# Reshaping a nanobody against an archaeal OB domain

The nanobody covered a face of an archaeal OB domain-containing protein built mainly from β-strands, where hydrophobic side chains lay among charged ones.

Target sequence: MQNKHTRDQPKDERTKSILSDMKNHTNEKSDNNARQKVTDLLPNEVIHRVELVVLRRYPRRLVNSANYTGSLAAACGRDETGLVGIVLWGEQVNRVKAGDVIRIENGWCRSRDGEIIVSTGRNGSLMILDR

Starting nanobody: EVQLLESGGGEVQPGGSLRLSCAASGFTISQNFMSWYRQAPGKQREWVSTIVLTIFTEYAESVKGRFTISRDNAKNTLYLQMSSLRAEDTAVYYCAKESFLVPRPGLPTILYWGQGTLVTVKP

Backbone model:
């Protein structure tokens, strides 16, 4: 025995159930609105639809730049295939919390330091599916 | 089988530096929440630092500005660069894999611990 393990806590079961439900719904491949998986996202492309469990929500920052003035917060989320960075803008910062299941439609995917980051971009939307 | 093997501990003078390593096997560290903890003699194990993805790093107040967590995904290895070391940093340091199933700010679930590596800062 070289390592010691701790057991999952009961609250881990909610996230497991959500990820299992996401996996089961990947069989809905009949139309263009099929959910994209994190592993299928490509930088500098539109995100048609992704669904994520928000795992971490970092403190908000106020930004005043040429392209954006307002609140911004980073987050980390996942689907059944992997982890992804999330950028939240404006009212999304107040609305989205750790533990939420969110959907982003018509969003934007970018890469930073070799890792995928998603957001609603200019024209996308964010919906909270479960809390 | 998940394994976490720490190395890089040793004796160092106050103000000195050490770099701890944690070689991981049985899983991919880039897709996990990875942490360092430490336990000084007679004290409870305490959180030191966590890395989530490459760019999200978190530190205990007592080590901010002195310690840097990082990882090398190609080597599947977690690091803790420690500088400006003090006597109170003397401890056994443990690498840990956190559950990524528990949304914060809840208490973290630690799935696996390493065996630890001893850091001694001489008086």
């Amino acid at each position: 025995m070289q390592n010691k393990h701790t057991r999952d806590q009961p609250k881990d079961e909610r996230t497991k159930s959500i990820l299992s439900d996401m996996k089961n719904h990947t069989n809905e491949k009949s139309d263009n609105n099929a959910r994209q998986k994190v592993t299928d996202l490509l930088p500098n492309e539109v995100i048609h639809r992704v669904e994520l469990v928000v795992l971490r929500r970092y403190p908000r920052r106020l930004v005043n730049s040429a392209n954006y003035t307002g609140s911004l917060a980073a987050a980390c989320g996942r689907d059944e295939t992997g982890l992804v960075g999330i950028v939240l803008w404006g009212e999304q910062v107040n609305r989205v919390k750790a533990g939420d299941v969110i959907r982003i439609e018509n969003g934007w995917c970018r890469s930073r330091d070799g890792e995928i980051i998603v957001s609603t971009g200019r024209n996308g939307s964010l919906m909270i599916l479960d809390r | 089988e998940v394994q976490l093997l720490e190395s890089g501990g040793g004796e160092v003078q106050p103000g000195g530096s050490l770099r701890l390593s944690c070689a991981a096997s049985g899983f991919t560290i880039s897709q996990n929440f990875m942490s360092w903890y430490r336990q000084a003699p007679g004290k409870q194990r305490e959180w030191v630092s966590t890395i989530v993805l490459t760019i999200f790093t978190e530190y205990a107040e007592s080590v901010k500005g002195r310690f840097t967590i990082s990882r090398d995904n190609a080597k599947n290895t977690l690091y803790l660069q420690m500088s400006s070391l003090r006597a109170e940093d003397t401890a056994v340091y443990y690498c840990a894999k956190e559950s990524f199933l528990v949304p914060r700010p809840g208490l973290p679930t630690i799935l696996y611990w390493g065996q630890g590596t001893l850091v001694t800062v001489k008086p």

The structures and binding effects described here were all computed, so they are plausible estimates and not measurements. Numbering runs sequentially along each chain and follows no antibody scheme.

Initially, the binder's Phe33 in CDR1 rested on target Leu55, Arg56, Cys76 and Leu83. CDR2 covered target Tyr58, Ala74 through Cys76, Arg112 and Glu115, while CDR3 lay around target Leu55 and Arg56. Each trial changed the working design, meaning the best nanobody up to that point.

## Trial 1: Val52 to Leu, Leu53 to Phe, Pro103 to Ala

Val52 touched target Cys76, Leu53 lay against target Leu83, Val84 and Glu115, and Pro103 met target Leu55, Ala98 and Gly99. The variant ranked worse and could not be placed reliably. The larger CDR2 side chains may have crowded the strands, though no change was isolated.

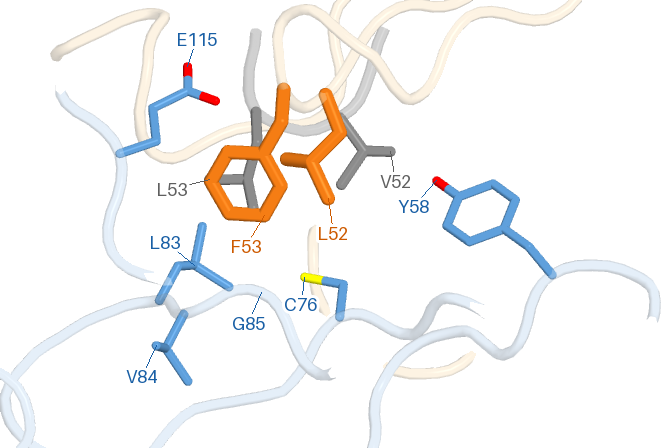
Leu53 to Phe and Val52 to Leu near target Cys76, Leu83 and Glu115, with old side chains gray, new ones orange and target residues blue. Only one of the repeated predictions is pictured each time, with dashes for its possible hydrogen bonds; the text counts only contacts that most of the models share.

## Trial 2: Pro105 to Ser

Pro105, in CDR3, had no consistent contact with the target. Serine ranked better and was kept. It found no steady partner either, but the pose shifted: Ile55 reached target Ile117, Phe100 met target Leu55, and the Ser99 backbone hydrogen-bonded to target Arg56. Removing proline's constraint may have let the loop settle differently.

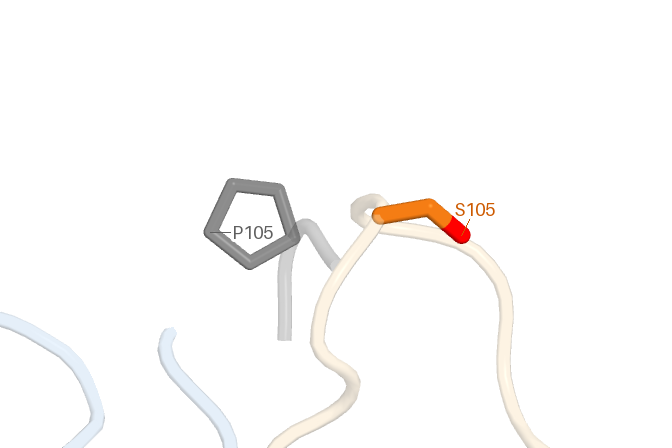
Pro105 to Ser, with the old binder laid onto the new pose and no target residue near enough to draw.

## Trial 3: Arg104 to Ser

Arg104 had begun near the like charge of target Arg56, but now had no steady partner. Serine was predicted to destabilize the complex. It only grazed target Lys11, and contacts gained elsewhere left the loss unexplained.

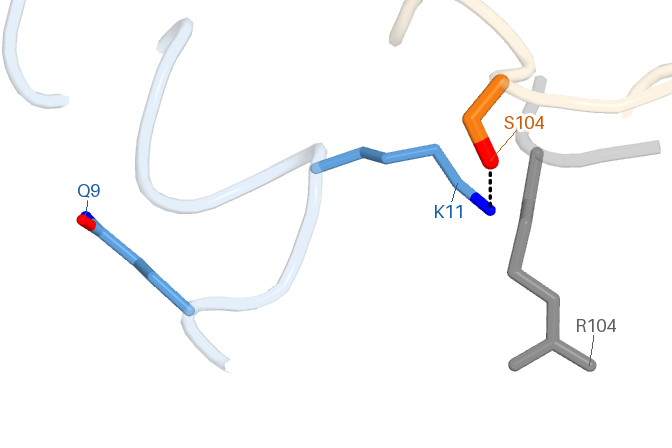
Arg104 to Ser near target Gln9 and Lys11.

## Trial 4: Thr54 to Ser, Ile55 to Phe

In CDR2, Thr54 touched target Asp113 and hydrogen-bonded to target Glu115, while Ile55 leaned on target Arg112 and Ile117. The variant was predicted to bind more tightly and became the working design. Ser54 still bonded to target Glu115, and Phe55 added that glutamate to isoleucine's contacts. The broader ring plausibly covered the aliphatic stems of the charged residues better, although either change could have contributed.

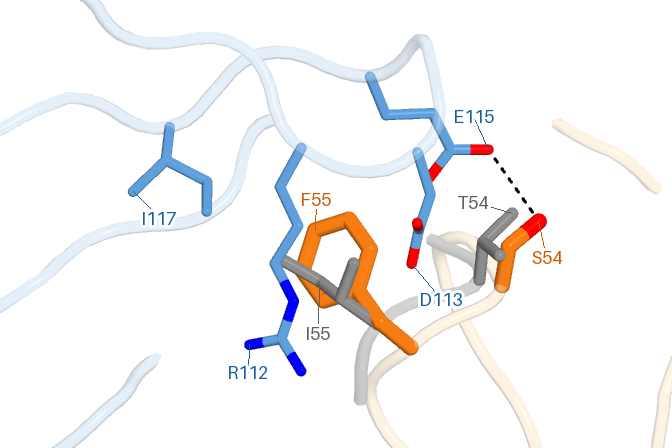
Thr54 to Ser and Ile55 to Phe beside target Arg112, Asp113, Glu115 and Ile117.

## Trial 5: Val102 to Leu

Val102, in CDR3, nestled against target Lys11, Leu55, Ala98 and Gly99. Leucine ranked far worse. In a shifted pose it kept only target Lys11 and Ala98, and Leu101 lost its backbone hydrogen bond to target Arg56. The longer side chain apparently did not fit this arrangement of the loop.

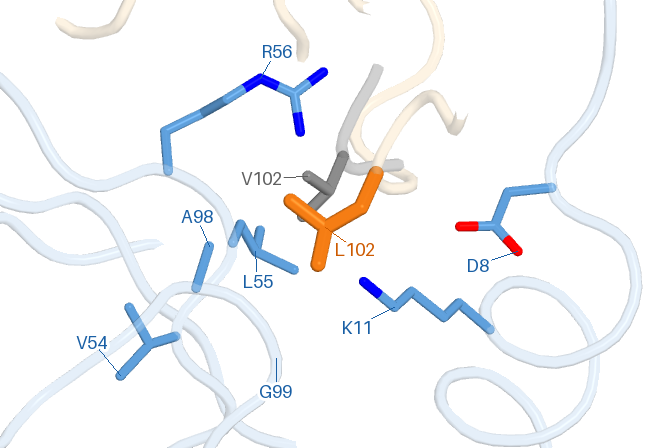
Val102 to Leu among target Lys11, Leu55, Ala98 and Gly99.

## Trial 6: Phe33 to Glu, Val102 to Glu

Phe33 covered target Leu55, Arg56 and Cys76, and Val102 still sat by target Leu55, Ala98 and Gly99. The pair was predicted to destabilize the complex severely, and no reliable pose emerged. Burying carboxylates against largely nonpolar surface was probably costly, at either position or both.

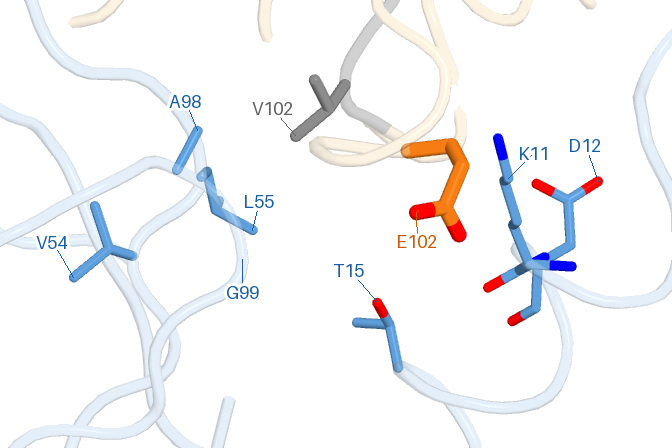
Val102 to Glu near target Lys11, Leu55, Ala98 and Gly99.

## Trial 7: Glu58 to Trp

The binder's Glu58, in CDR2, lay against target Tyr58. Tryptophan ranked about the same and was not adopted. It touched the same tyrosine while CDR3 lost contacts, so the large ring seemed to offer no net advantage.

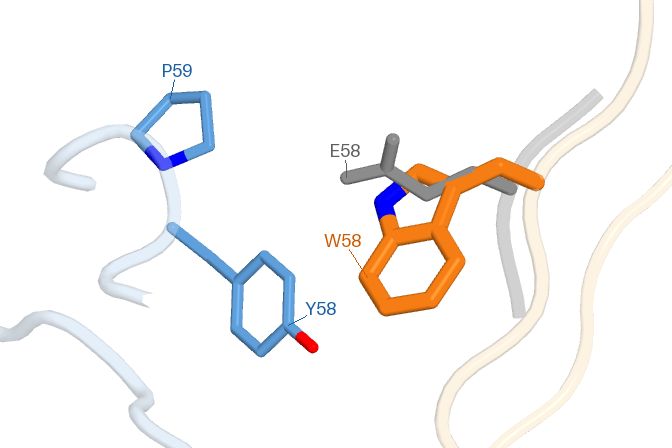
Glu58 to Trp beside target Tyr58 and Pro59.

## Trial 8: Phe33 to Arg, Leu53 to Ile

Phe33 rested on target Leu55, Arg56 and Cys76, and Leu53 on target Val84 and Glu115. Predicted binding was far weaker, with no dependable placement. Arginine may have been repelled by target Arg56, and isoleucine's branching near the backbone may have fitted poorly.

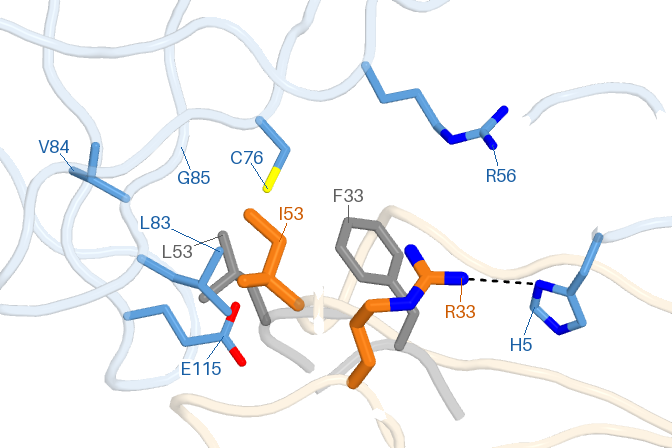
Phe33 to Arg and Leu53 to Ile near target Arg56, Cys76, Val84 and Glu115.

## Trial 9: Phe100 to Tyr, Val102 to Leu

Phe100 touched target Thr15, Leu19 and Leu55, its backbone bonding to target Arg56, while Val102 occupied the patch around target Ala98. The combination ranked worse. Tyr100 gained a hydrogen bond to target Arg78, but the pose moved and Leu102 touched only target Arg56. The new bond presumably could not repay the lost packing.

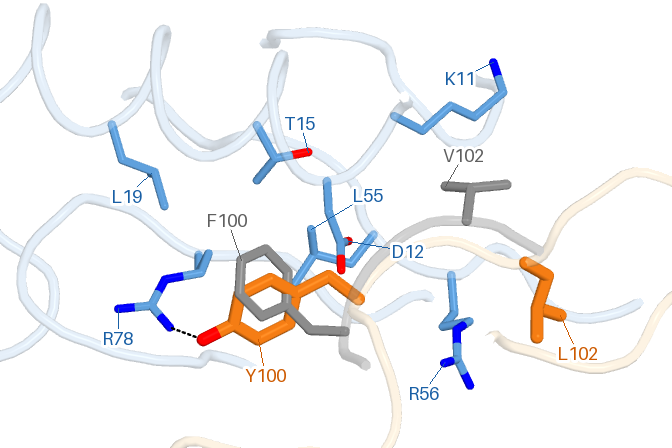
Phe100 to Tyr and Val102 to Leu near target Thr15, Leu55, Arg56 and Arg78.

## Trial 10: Val102 to Tyr

Val102 again started against target Lys11, Leu55, Ala98 and Gly99. With tyrosine, the nanobody was predicted to bind more weakly. The pose shifted, and the ring lay against target Arg56 and hydrogen-bonded to it. It was probably too bulky for valine's place.

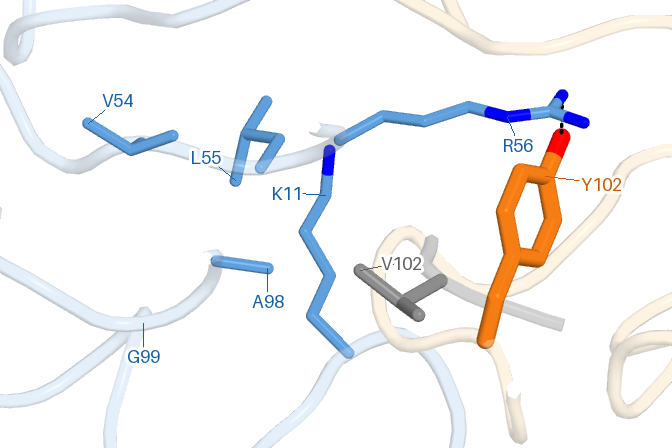
Val102 to Tyr near target Leu55, Arg56, Ala98 and Gly99.

## Trial 11: Phe33 to Val, Phe56 to Met, Phe100 to Met

Phe33 and Phe100 both touched target Leu55 and Arg56, while Phe56 spread over target Tyr58, Ala74, Ala75, Cys76 and Gly85. Replacing these rings ranked worse. In the altered pose, Val33 just brushed target Arg56, Met56 retained only the alanines, and Met100 lay on target Leu55, Arg78 and Leu83. Lost aromatic coverage was a likely cause, though no single position could be blamed.

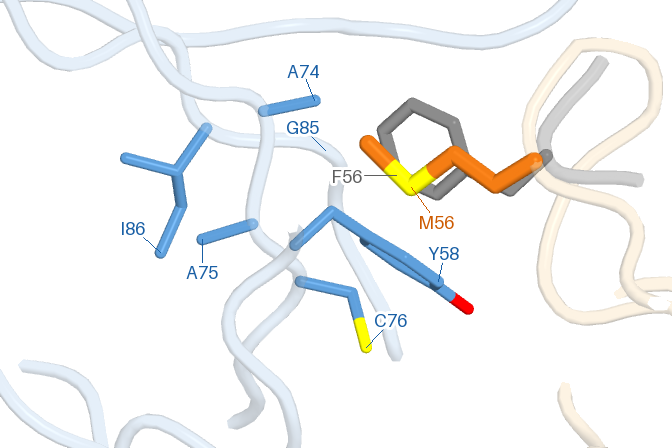
Phe56 to Met by target Tyr58, Ala74, Ala75 and Cys76.

## Trial 12: Pro103 to Ala

Pro103 by now leaned on target Arg56. Alanine was predicted to stabilize the complex and was carried forward. It made no lasting contact itself, but the pose shifted, trading some CDR3 contacts for a salt bridge between binder Glu58 and target Arg56. A freer loop may have allowed this, which suggested that the CDR2 changes had been the problem in trial 1, albeit in a different background.

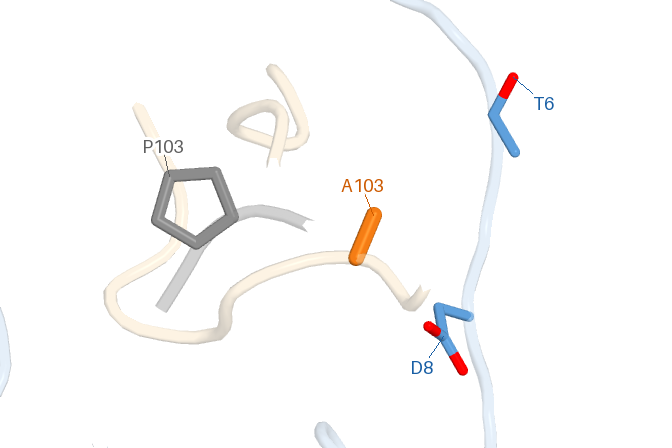
Pro103 to Ala near target Thr6 and Asp8, with the old binder laid onto the new pose.

## Trial 13: Leu53 to Phe, Phe55 to Leu

Leu53 contacted target Leu83, Val84 and Glu115, and Phe55 covered target Arg112, Glu115 and Ile117. Swapping them ranked far worse and gave no trustworthy pose. Since composition was unchanged, shape probably mattered, and phenylalanine at position 53 had now twice accompanied an uncertain placement.

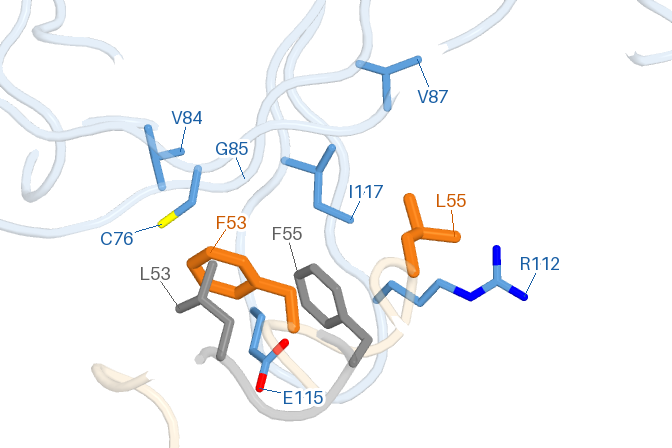
Leu53 to Phe and Phe55 to Leu near target Val84, Arg112, Glu115 and Ile117.

## Trial 14: Phe33 to Val, Ser54 to Arg

Phe33 sat on target Leu55, Arg56 and Cys76, while Ser54 hydrogen-bonded to target Glu115. The variant was predicted to bind far more weakly. Val33 had no steady partner. Arg54 reached target Asp113 and kept the backbone bond to target Glu115, but lost the side-chain one. The missing ring was a likely cost, perhaps compounded by the missing hydroxyl.

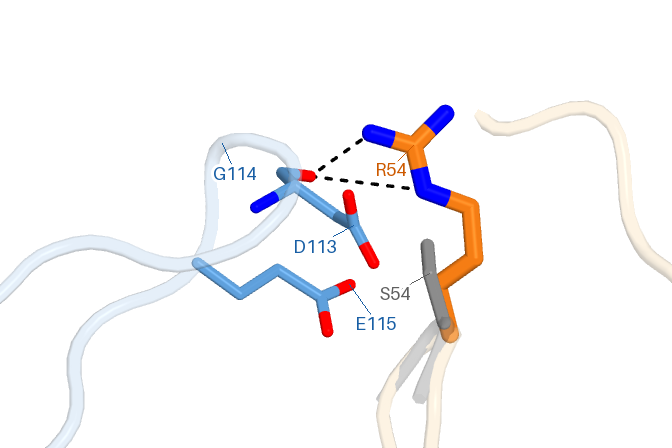
Ser54 to Arg beside target Asp113, Gly114 and Glu115.

## Trial 15: Ser99 to Asp, Val102 to Leu, Pro108 to Arg

In CDR3, Ser99 and Pro108 lacked steady partners, and Val102 now only skimmed target Lys11 and Leu55. Together the changes ranked better and entered the working design. In a new pose, Asp99 formed a salt bridge with target Arg14, Leu102 settled on target Val53 and Gly99, and Leu107 reached target Leu55. Arg108 made no regular contact. The remodelled loop may have given leucine room it lacked earlier, but the credit could not be divided.

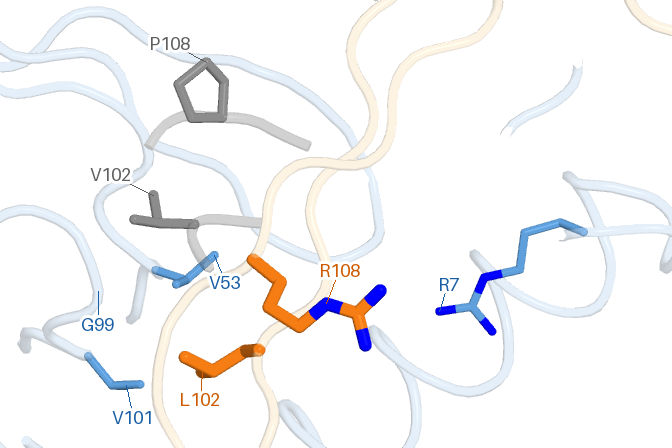
Val102 to Leu and Pro108 to Arg near target Arg7, Val53 and Gly99, with the old binder laid onto the new pose.

## Trial 16: Leu53 to Pro

Leu53 lay across target Cys76, Leu83 and Glu115. Proline was predicted to destabilize the complex greatly. It retained only target Leu83, the pose moved, and binder Glu58 lost its salt bridge to target Arg56. Proline probably lacked leucine's reach and may have distorted CDR2.

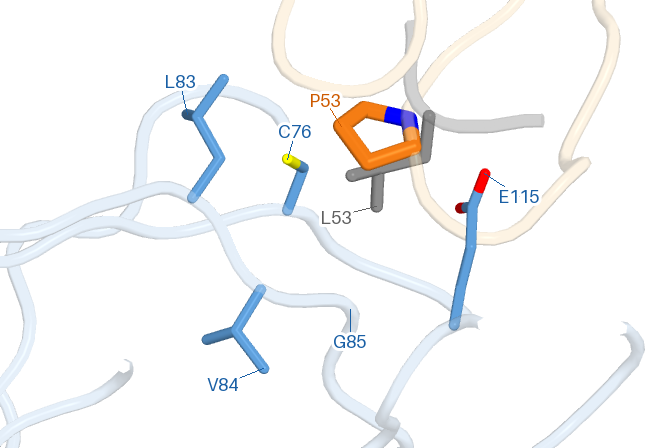
Leu53 to Pro near target Cys76, Leu83 and Glu115.

## Trial 17: Phe33 to Leu, Leu102 to Phe

Phe33 touched target Leu55, Arg56 and Cys76, and Leu102 touched target Val53 and Gly99. The variant ranked far worse. Phe102 added target Arg14, Thr15 and Ile18 as the pose shifted, but Leu33 and Leu107 lost target Leu55, and Leu53 lost target Cys76. The extra contacts apparently could not offset looser packing on the strands.

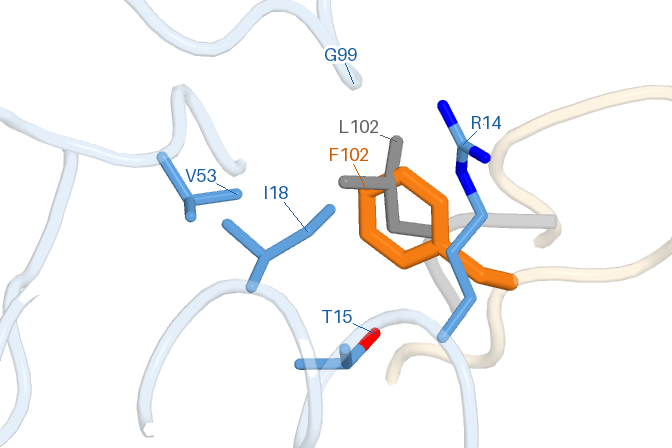
Leu102 to Phe near target Arg14, Ile18, Val53 and Gly99, with the old binder laid onto the new pose.

## The final design and what the target favored

The best design came from trial 15. It carried Thr54 to Ser, Ile55 to Phe, Ser99 to Asp, Val102 to Leu, Pro103 to Ala, Pro105 to Ser and Pro108 to Arg. It ranked far better than the start and had a confidently predicted interface.

Final nanobody: EVQLLESGGGEVQPGGSLRLSCAASGFTISQNFMSWYRQAPGKQREWVSTIVLSFFTEYAESVKGRFTISRDNAKNTLYLQMSSLRAEDTAVYYCAKEDFLLARSGLRTILYWGQGTLVTVKP

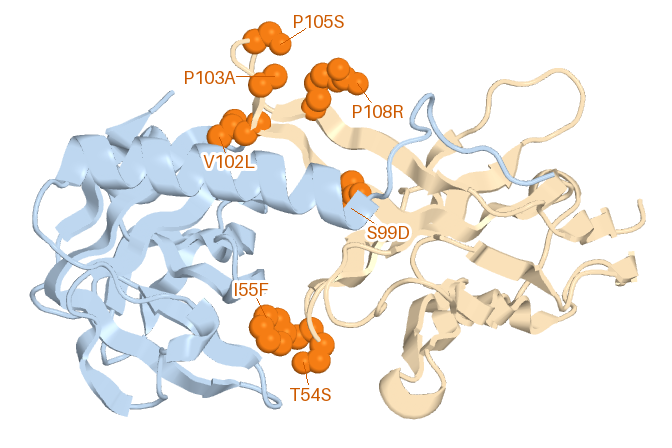
The final complex, with the target pale blue, the binder pale orange and side chains that differ from the start as orange spheres.

The predictions favored a closely fitted hydrophobic center: aromatic Phe33 over target Leu55, Arg56 and Cys76, aromatic Phe56 over target Tyr58 and Ala74 through Cys76, and aliphatic Leu53 against target Cys76 and Leu83. Beside it, they favored a small hydroxyl at binder position 54 paired with a ring at 55, facing target Arg112, Glu115 and Ile117. Complementary charges surrounded this center, with binder Glu58 and Glu98 meeting target Arg56, binder Asp99 meeting target Arg14, and framework Arg71 meeting target Glu115.

In CDR3, the predictions preferred small residues to proline at 103 and 105. Position 102 suited a modest aliphatic side chain, valine or leucine depending on the surrounding loop. Every variant that replaced Phe33 or Leu53, or put an aromatic or acidic residue at 102, ranked worse or far worse. Most carried other changes too, but those were the substitutions the predictions most consistently argued against.